# Minibinder replacements against a DUF1508 domain-containing protein

Target, a DUF1508 domain-containing protein: MNGSEAMAAKKWIYEVKYTDGEEYAYTAPDGKPKSKKLPTVRVEAENRLNAVVAAARKWGVGWTGVARGVECEIIGPAKKKGDENE

Starting binder: SPNASPRERRARETVRRSIEEVVAHPDQARAGARRLKRLRAEVARVPFYRPELKRLVLGMLRLIIMHLDDPQPSDVATLRSAAEALFALLDQ

Modelled complex:
Amino acid sequence: MNGSEAMAAKKWIYEVKYTDGEEYAYTAPDGKPKSKKLPTVRVEAENRLNAVVAAARKWGVGWTGVARGVECEIIGPAKKKGDENE
Amino acid sequence: SPNASPRERRARETVRRSIEEVVAHPDQARAGARRLKRLRAEVARVPFYRPELKRLVLGMLRLIIMHLDDPQPSDVATLRSAAEALFALLDQ
Repeated sequence: MNGSEAMAAKKWIYEVKYTDGEEYAYTAPDGKPKSKKLPTVRVEAENRLNAVVAAARKWGVGWTGVARGVECEIIGPAKKKGDENE
Repeated sequence: SPNASPRERRARETVRRSIEEVVAHPDQARAGARRLKRLRAEVARVPFYRPELKRLVLGMLRLIIMHLDDPQPSDVATLRSAAEALFALLDQ
């Protein structure tokens, strides 16, 4: 049986990095121009787009704003449910 | 946009229609990705009245292409969400 759990729950570890320059320039919520380095992160996600969204959340920036400069590489499968007893 | 040139307006319309077609045919993701790659290159050559808007549109096209090229089966809901974000940019 190819259960919906397997299809819906499949997740991967992605390594997400920002490669469009030394720093990402953005407008902070207070309207002031800002920039910051975006360190390479690893995130768990179902696909590359969700991985970019998760990385942007960790970076504290909007995911559409980083779209031009992100690169995403699959590292391997995410830890299964039930493997979290440890 | 009231200030967009006819060339920019046509480019925006082409992007919208192309994304709608890609979303409508999830079983053709590879072909969709190839078409969007060509479209992105074409759009890159079109001057936009607002350069920052062009940057965002090109970036969103890149992310949608990345999703379509993902070796895992396409998540249609995620693709539709990305498409809606791009459509919002195109309405500015």

All structures and outcomes below were model predictions, and none was tested experimentally.

## M66Q + Q72E

Binder Met66, in helix 3, lay against target Arg48, and binder Gln72, in the following loop, against target Trp12. So, this mutant versus the starting design: predicted binding was weaker. It had no reliable pose, and neither replacement could be blamed alone. The start remained the working design.

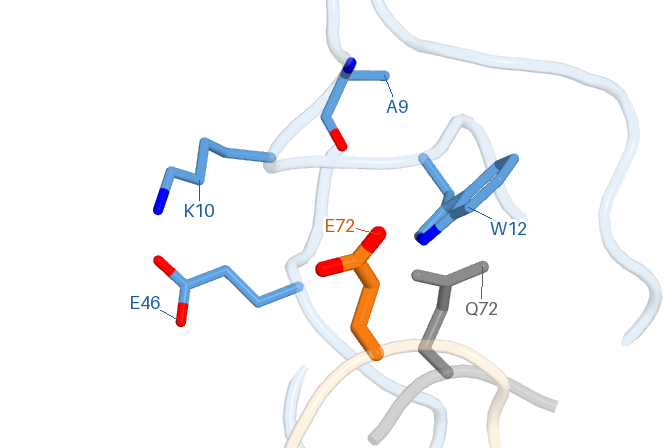
Q72E near target Ala9, Lys10, Trp12 and Glu46, with the old side chain gray, the new one orange and target residues blue. In every panel, a dashed line is a polar contact in that particular model; only those that persist from model to model count as bonds in the text.

## D69E + Q72R

Binder Asp69, in helix 3, had no steady contact, while Gln72 touched target Trp12. With both replacements included, the binder was expected to fall far short of the working design. Its placement was uncertain. Repulsion between the new arginine and target Arg48 was one possible cause.

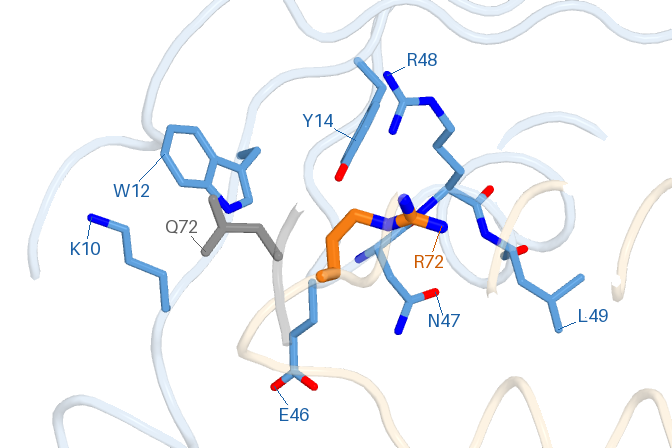
Q72R overlaid on the earlier pose, near target Lys10, Trp12 and Arg48.

## L63M

Binder Leu63, in helix 3, sat among target Leu49, Val52, Trp63 and Ala67. In the modelled complex, L63M was a strongly affinity-reducing change. No dependable pose emerged. Methionine is also hydrophobic, so this patch probably favored leucine's branched shape.

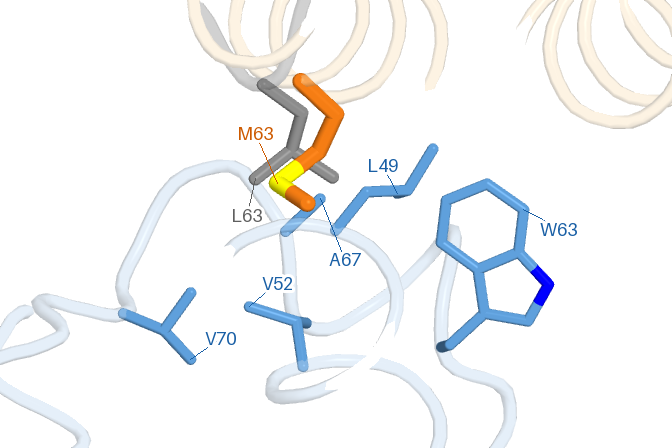
L63M among target Leu49, Val52, Trp63 and Ala67.

## D70E + T78Y

The binder's loop residue Asp70 touched target Asn47 and held target Arg48 through a salt bridge and a backbone hydrogen bond. Binder Thr78, in helix 4, met target Leu49. Quick pass on the pair: it seemed to hurt predicted binding badly. The binding mode was unresolved; either larger side chain might have fitted poorly.

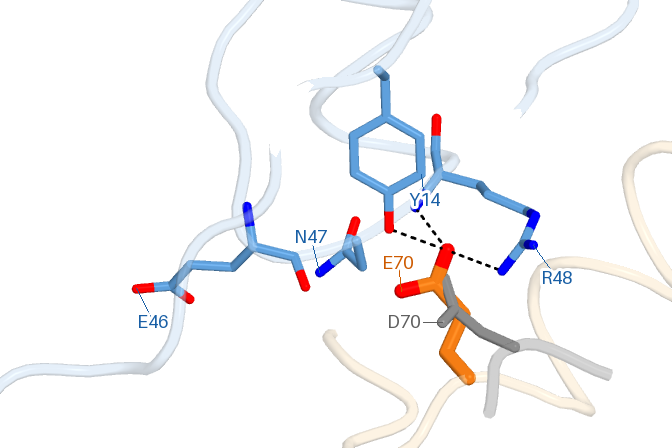
D70E near target Tyr14, Asn47 and Arg48.

## D70V + Q72W

In the binder's loop, Asp70 paired with target Arg48 and Gln72 leaned on target Trp12. Compared with the working design, this mutant was predicted to lose much affinity. It could not be placed reliably. Valine cannot form the salt bridge, though tryptophan's bulk may also have mattered.

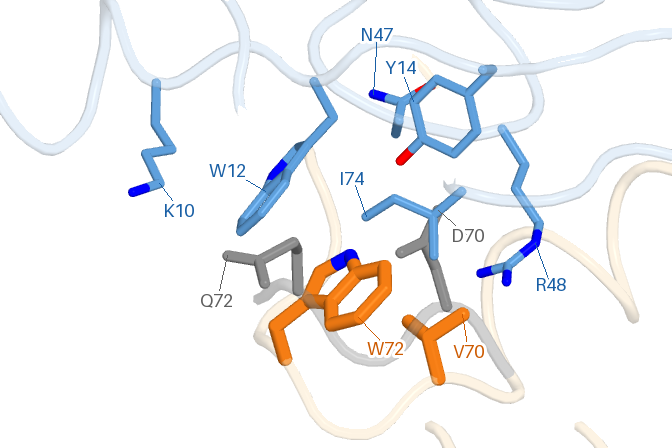
D70V + Q72W overlaid on the earlier pose, near target Trp12, Asn47 and Arg48.

## R62L

Binder Arg62, in helix 3, hydrogen-bonded to the backbone of target Ala67 and Val70 and formed a salt bridge with target Glu71. So, R62L versus the working design: computed binding was far weaker. No trustworthy pose remained, plausibly because leucine's side chain offers neither charge nor hydrogen-bond donors.

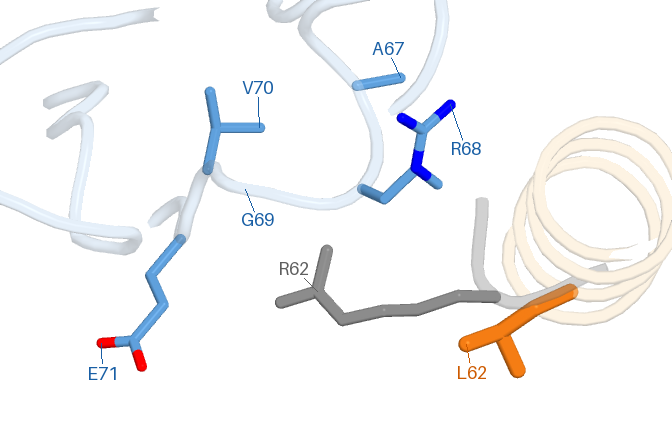
R62L near target Ala67, Val70 and Glu71.

## G59A + T78R

Binder Gly59, in helix 3, grazed target Ala67 and Arg68, while binder Thr78 contacted target Leu49. As long as it carried this pair, the binder was expected to trail the working design badly. Its contacts were uncertain. Added bulk at either site might have held the surfaces apart.

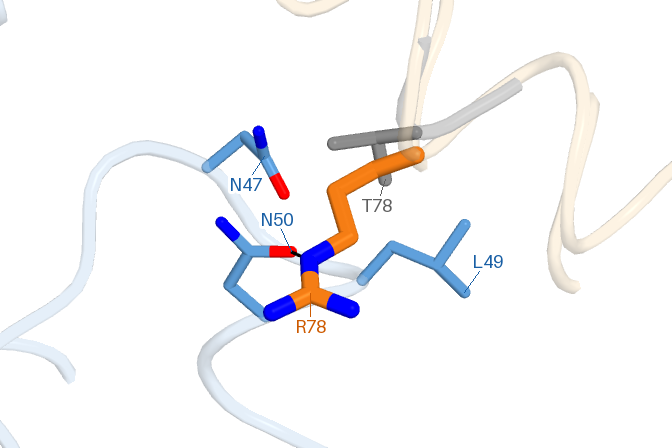
T78R near target Asn47, Leu49 and Asn50.

## P71E

The binder's loop residue Pro71 had no lasting target contact. For the modelled complex, P71E was a strongly affinity-enhancing change, and the mutant became the working design.

The glutamate made no steady contact either. However, binder Asp75 gained a hydrogen bond to target Asn47, and binder Gln72 left target Trp12. Proline restricts the backbone, so its removal may have let the loop settle more favorably.

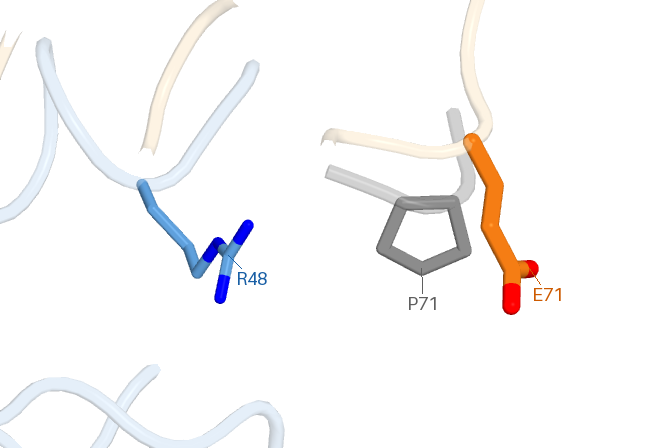
P71E near target Arg48.

## M66E

Binder Met66 now rested on target Arg48 and Leu49, with a backbone hydrogen bond to the former. Quick pass on M66E: predicted binding suffered greatly. No clear pose formed. Despite the nearby positive charge, this site probably needed nonpolar packing that glutamate could not supply.

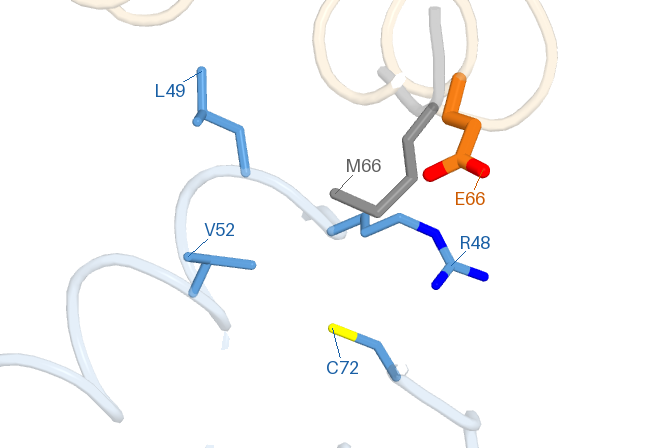
M66E near target Arg48, Leu49 and Val52.

## S81R

Binder Ser81, in helix 4, lacked a steady target partner. Compared with the working design, S81R was predicted to preserve affinity, and it was not kept. The arginine reached target Val53, but binder Leu63 lost target Leu49 and binder Met66 lost its backbone hydrogen bond, perhaps cancelling the gain.

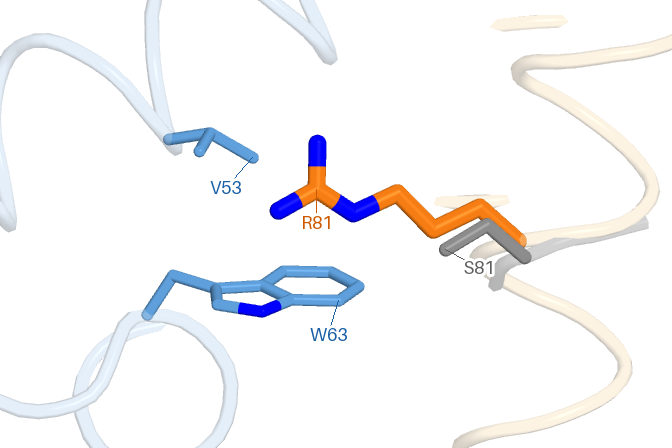
S81R near target Val53 and Trp63.

## L63F

Binder Leu63 nestled against target Leu49, Trp63 and Ala67. So, L63F versus the working design: modelled binding was much weaker. The mutant found no convincing pose, suggesting that the aromatic ring was too large for the site.

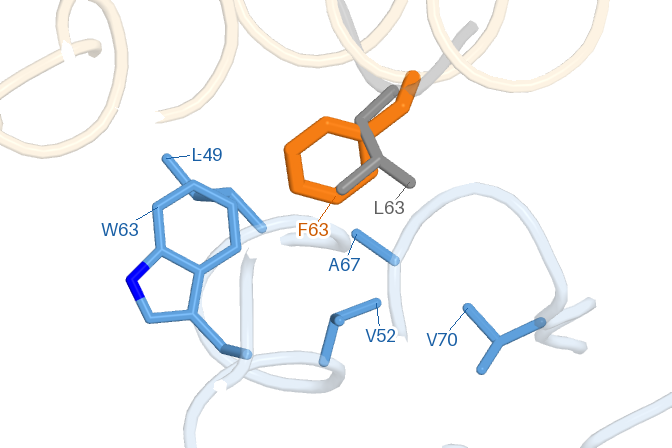
L63F among target Leu49, Trp63 and Ala67.

## R55E

Binder Arg55, in helix 3, touched target Arg68, bringing like charges together. With R55E included, predicted affinity tracked the working design closely, and the replacement was not adopted. Glutamate kept the contact and added a salt bridge. Competition from water may have left that pairing worth little.

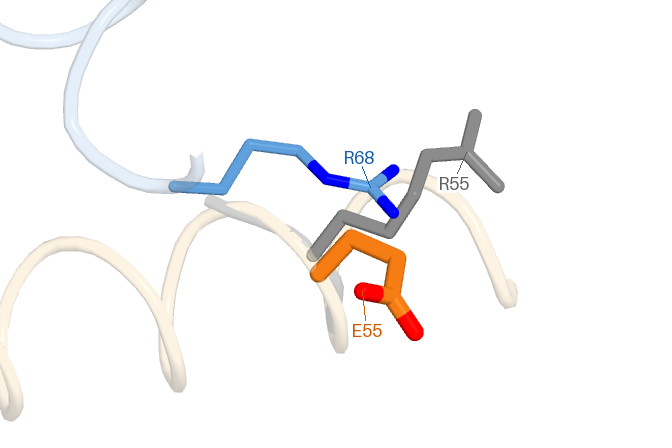
R55E beside target Arg68.

## R62F

Binder Arg62 still engaged target Glu71 and the backbone of target Ala67 and Val70. In the computed complex, R62F reduced affinity sharply. No pose was credible. As with leucine, hydrophobic bulk apparently could not substitute for arginine's polar bonds.

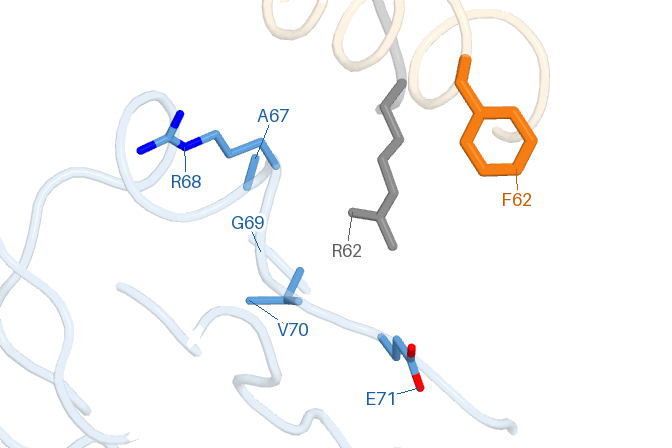
R62F near target Ala67, Val70 and Glu71.

## V15I + S81R

Neither binder Val15, in helix 1, nor Ser81 touched the target steadily. Quick pass on this pair: it seemed neutral for predicted binding and was not carried forward. Binder Ile15 gained no steady contact, while Arg81 approached the like-charged target Arg57. Binder Gln72 picked up target Asn47, possibly offsetting that repulsion.

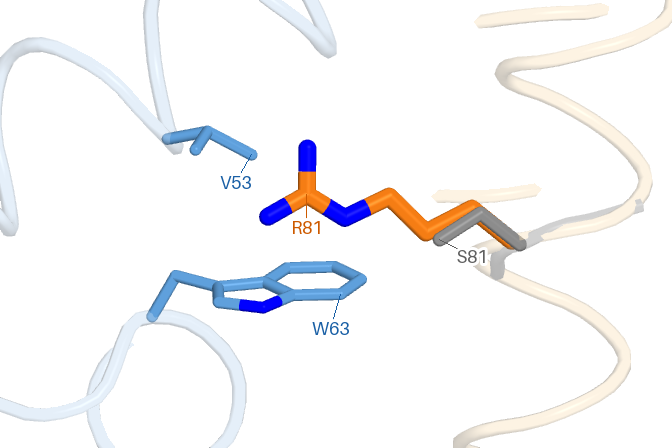
S81R with target Val53 and Trp63.

## L63V

Binder Leu63 spanned target Leu49, Trp63 and Ala67. Compared with the working design, L63V was predicted to reduce affinity greatly. Valine reached only target Ala67. Binder Arg62 gained a hydrogen bond to the backbone of target Arg68, while binder Met66 lost its bond to target Arg48. Valine was probably too short to cover the patch.

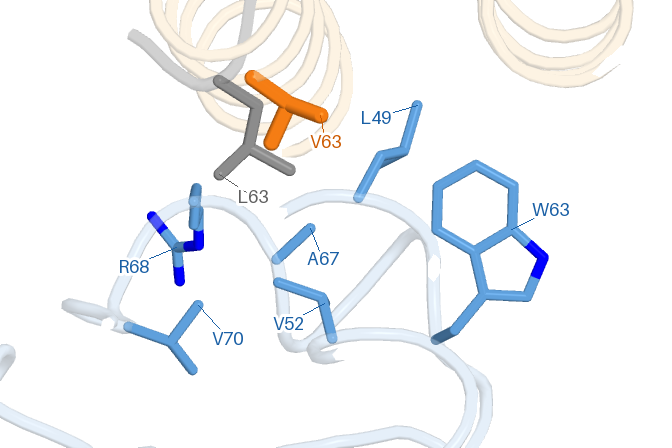
L63V among target Leu49, Trp63 and Ala67.

## L63A + D70R

Binder Leu63 covered the hydrophobic patch, and Asp70 paired with target Arg48. So, this mutant versus the working design: expected binding was far weaker. Its pose was undetermined. Lost packing from alanine, repulsion between the arginines, or both could have been responsible.

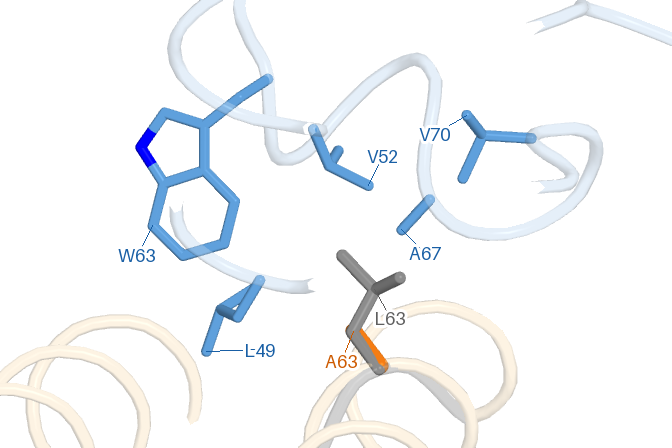
L63A overlaid on the earlier pose, among target Leu49, Trp63 and Ala67.

## S74L + S81R

Binder Ser74, in the loop, and Ser81, in helix 4, both lacked steady target contacts. With these replacements included, the binder was predicted to outbind the working design, and it took over that role.

Neither new side chain contacted the target steadily. Binder Gln72 now touched target Trp12 and Asn47 and hydrogen-bonded to the tryptophan. Binder Asp75 lost its bond to target Asn47 but escaped the like charge of target Glu46. The benefit may have come from loop rearrangement. Because S81R alone had been neutral, S74L or the combination was the likelier cause.

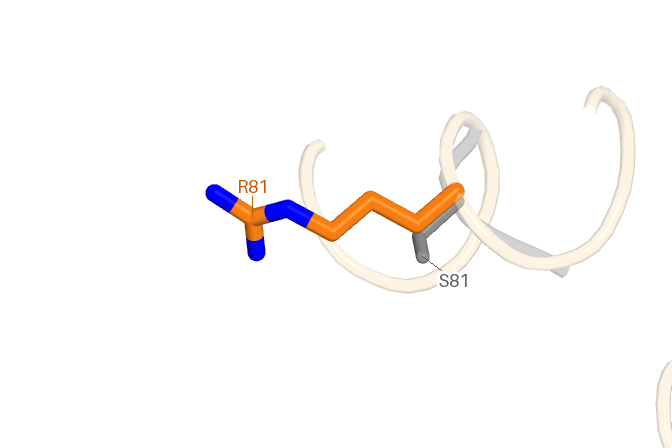
S81R, with no target residue close enough to draw.

## G59Y

Binder Gly59 only brushed target Ala67 and Arg68. For the modelled complex, G59Y was a strongly affinity-reducing change. No reliable placement resulted. Tyrosine probably crowded a spot where helix 3 passed close to the target.

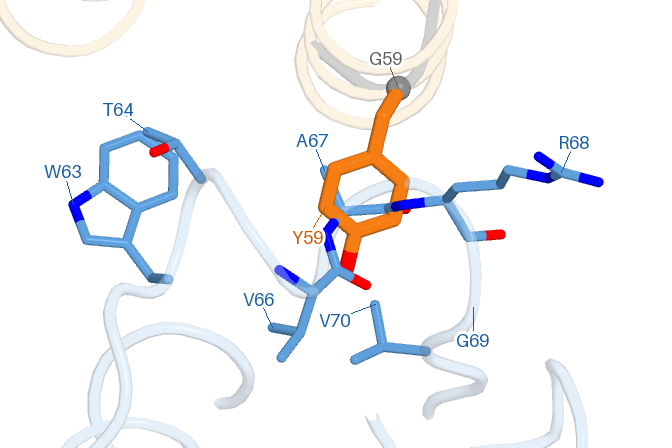
G59Y overlaid on the earlier pose, near target Trp63, Ala67 and Arg68.

## R62A + L63K

Binder Arg62 bonded to target Ala67, Val70 and Glu71, while binder Leu63 lay on target Leu49, Trp63 and Ala67. Quick pass on the pair: computed binding fell steeply. The complex was unresolved. Alanine could not make the polar bonds and lysine brought charge to a nonpolar site, so either might have sufficed.

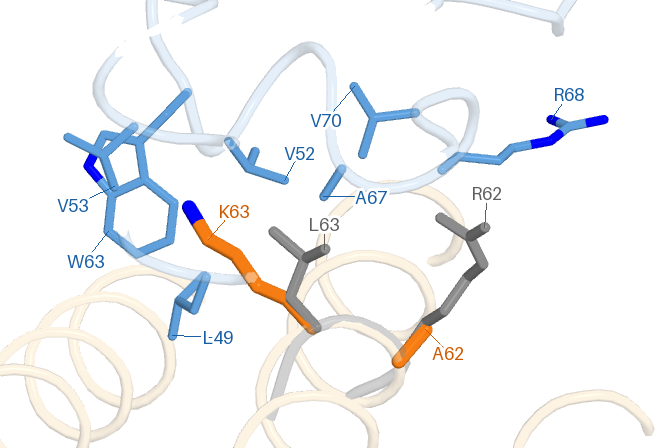
R62A + L63K overlaid on the earlier pose, near target Leu49, Trp63, Ala67 and Val70.

## P71E + S74L + S81R

The best design carried these replacements and was predicted to bind far better than the start, with a confidently modelled interface.

Final binder: SPNASPRERRARETVRRSIEEVVAHPDQARAGARRLKRLRAEVARVPFYRPELKRLVLGMLRLIIMHLDDEQPLDVATLRRAAEALFALLDQ

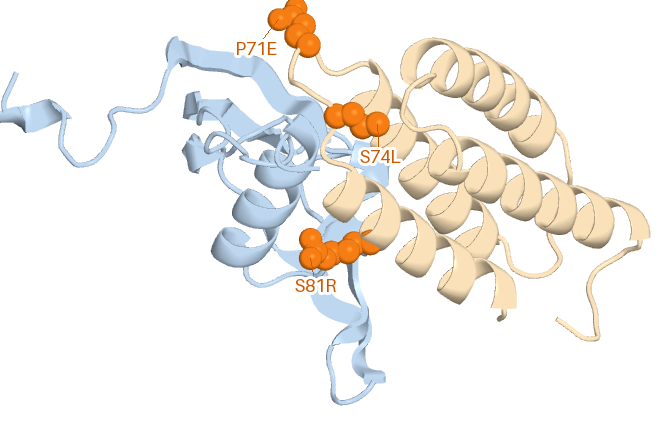
The final complex, with the target pale blue, the binder pale orange and the side chains of P71E + S74L + S81R as orange spheres.

## What this target wants from a binder

The predictions favored an interface carried by helix 3 and the following loop. Binder position 63 needed leucine against target Leu49, Trp63 and Ala67; methionine, phenylalanine and valine all fared much worse. Binder position 62 favored arginine, for hydrogen bonds to the target backbone and a salt bridge with target Glu71. Binder Met66 supplied nonpolar packing on target Arg48 and Leu49. Binder Asp70 appeared suited to target Arg48, and binder Thr78 to target Leu49 and Asn50, although neither was replaced alone. Binder Met60, His67 and Ala85 added packing but were never varied.

The models argued against hydrophobic replacements at binder position 62, negative charge at 66 and bulk at 59, and a new salt bridge from 55 brought no clear benefit. The predicted gains came with glutamate at binder position 71 and with leucine at 74 alongside arginine at 81. None of these touched the target steadily, so the favored approach was to preserve the central contacts and adjust the residues around them, particularly in the loop.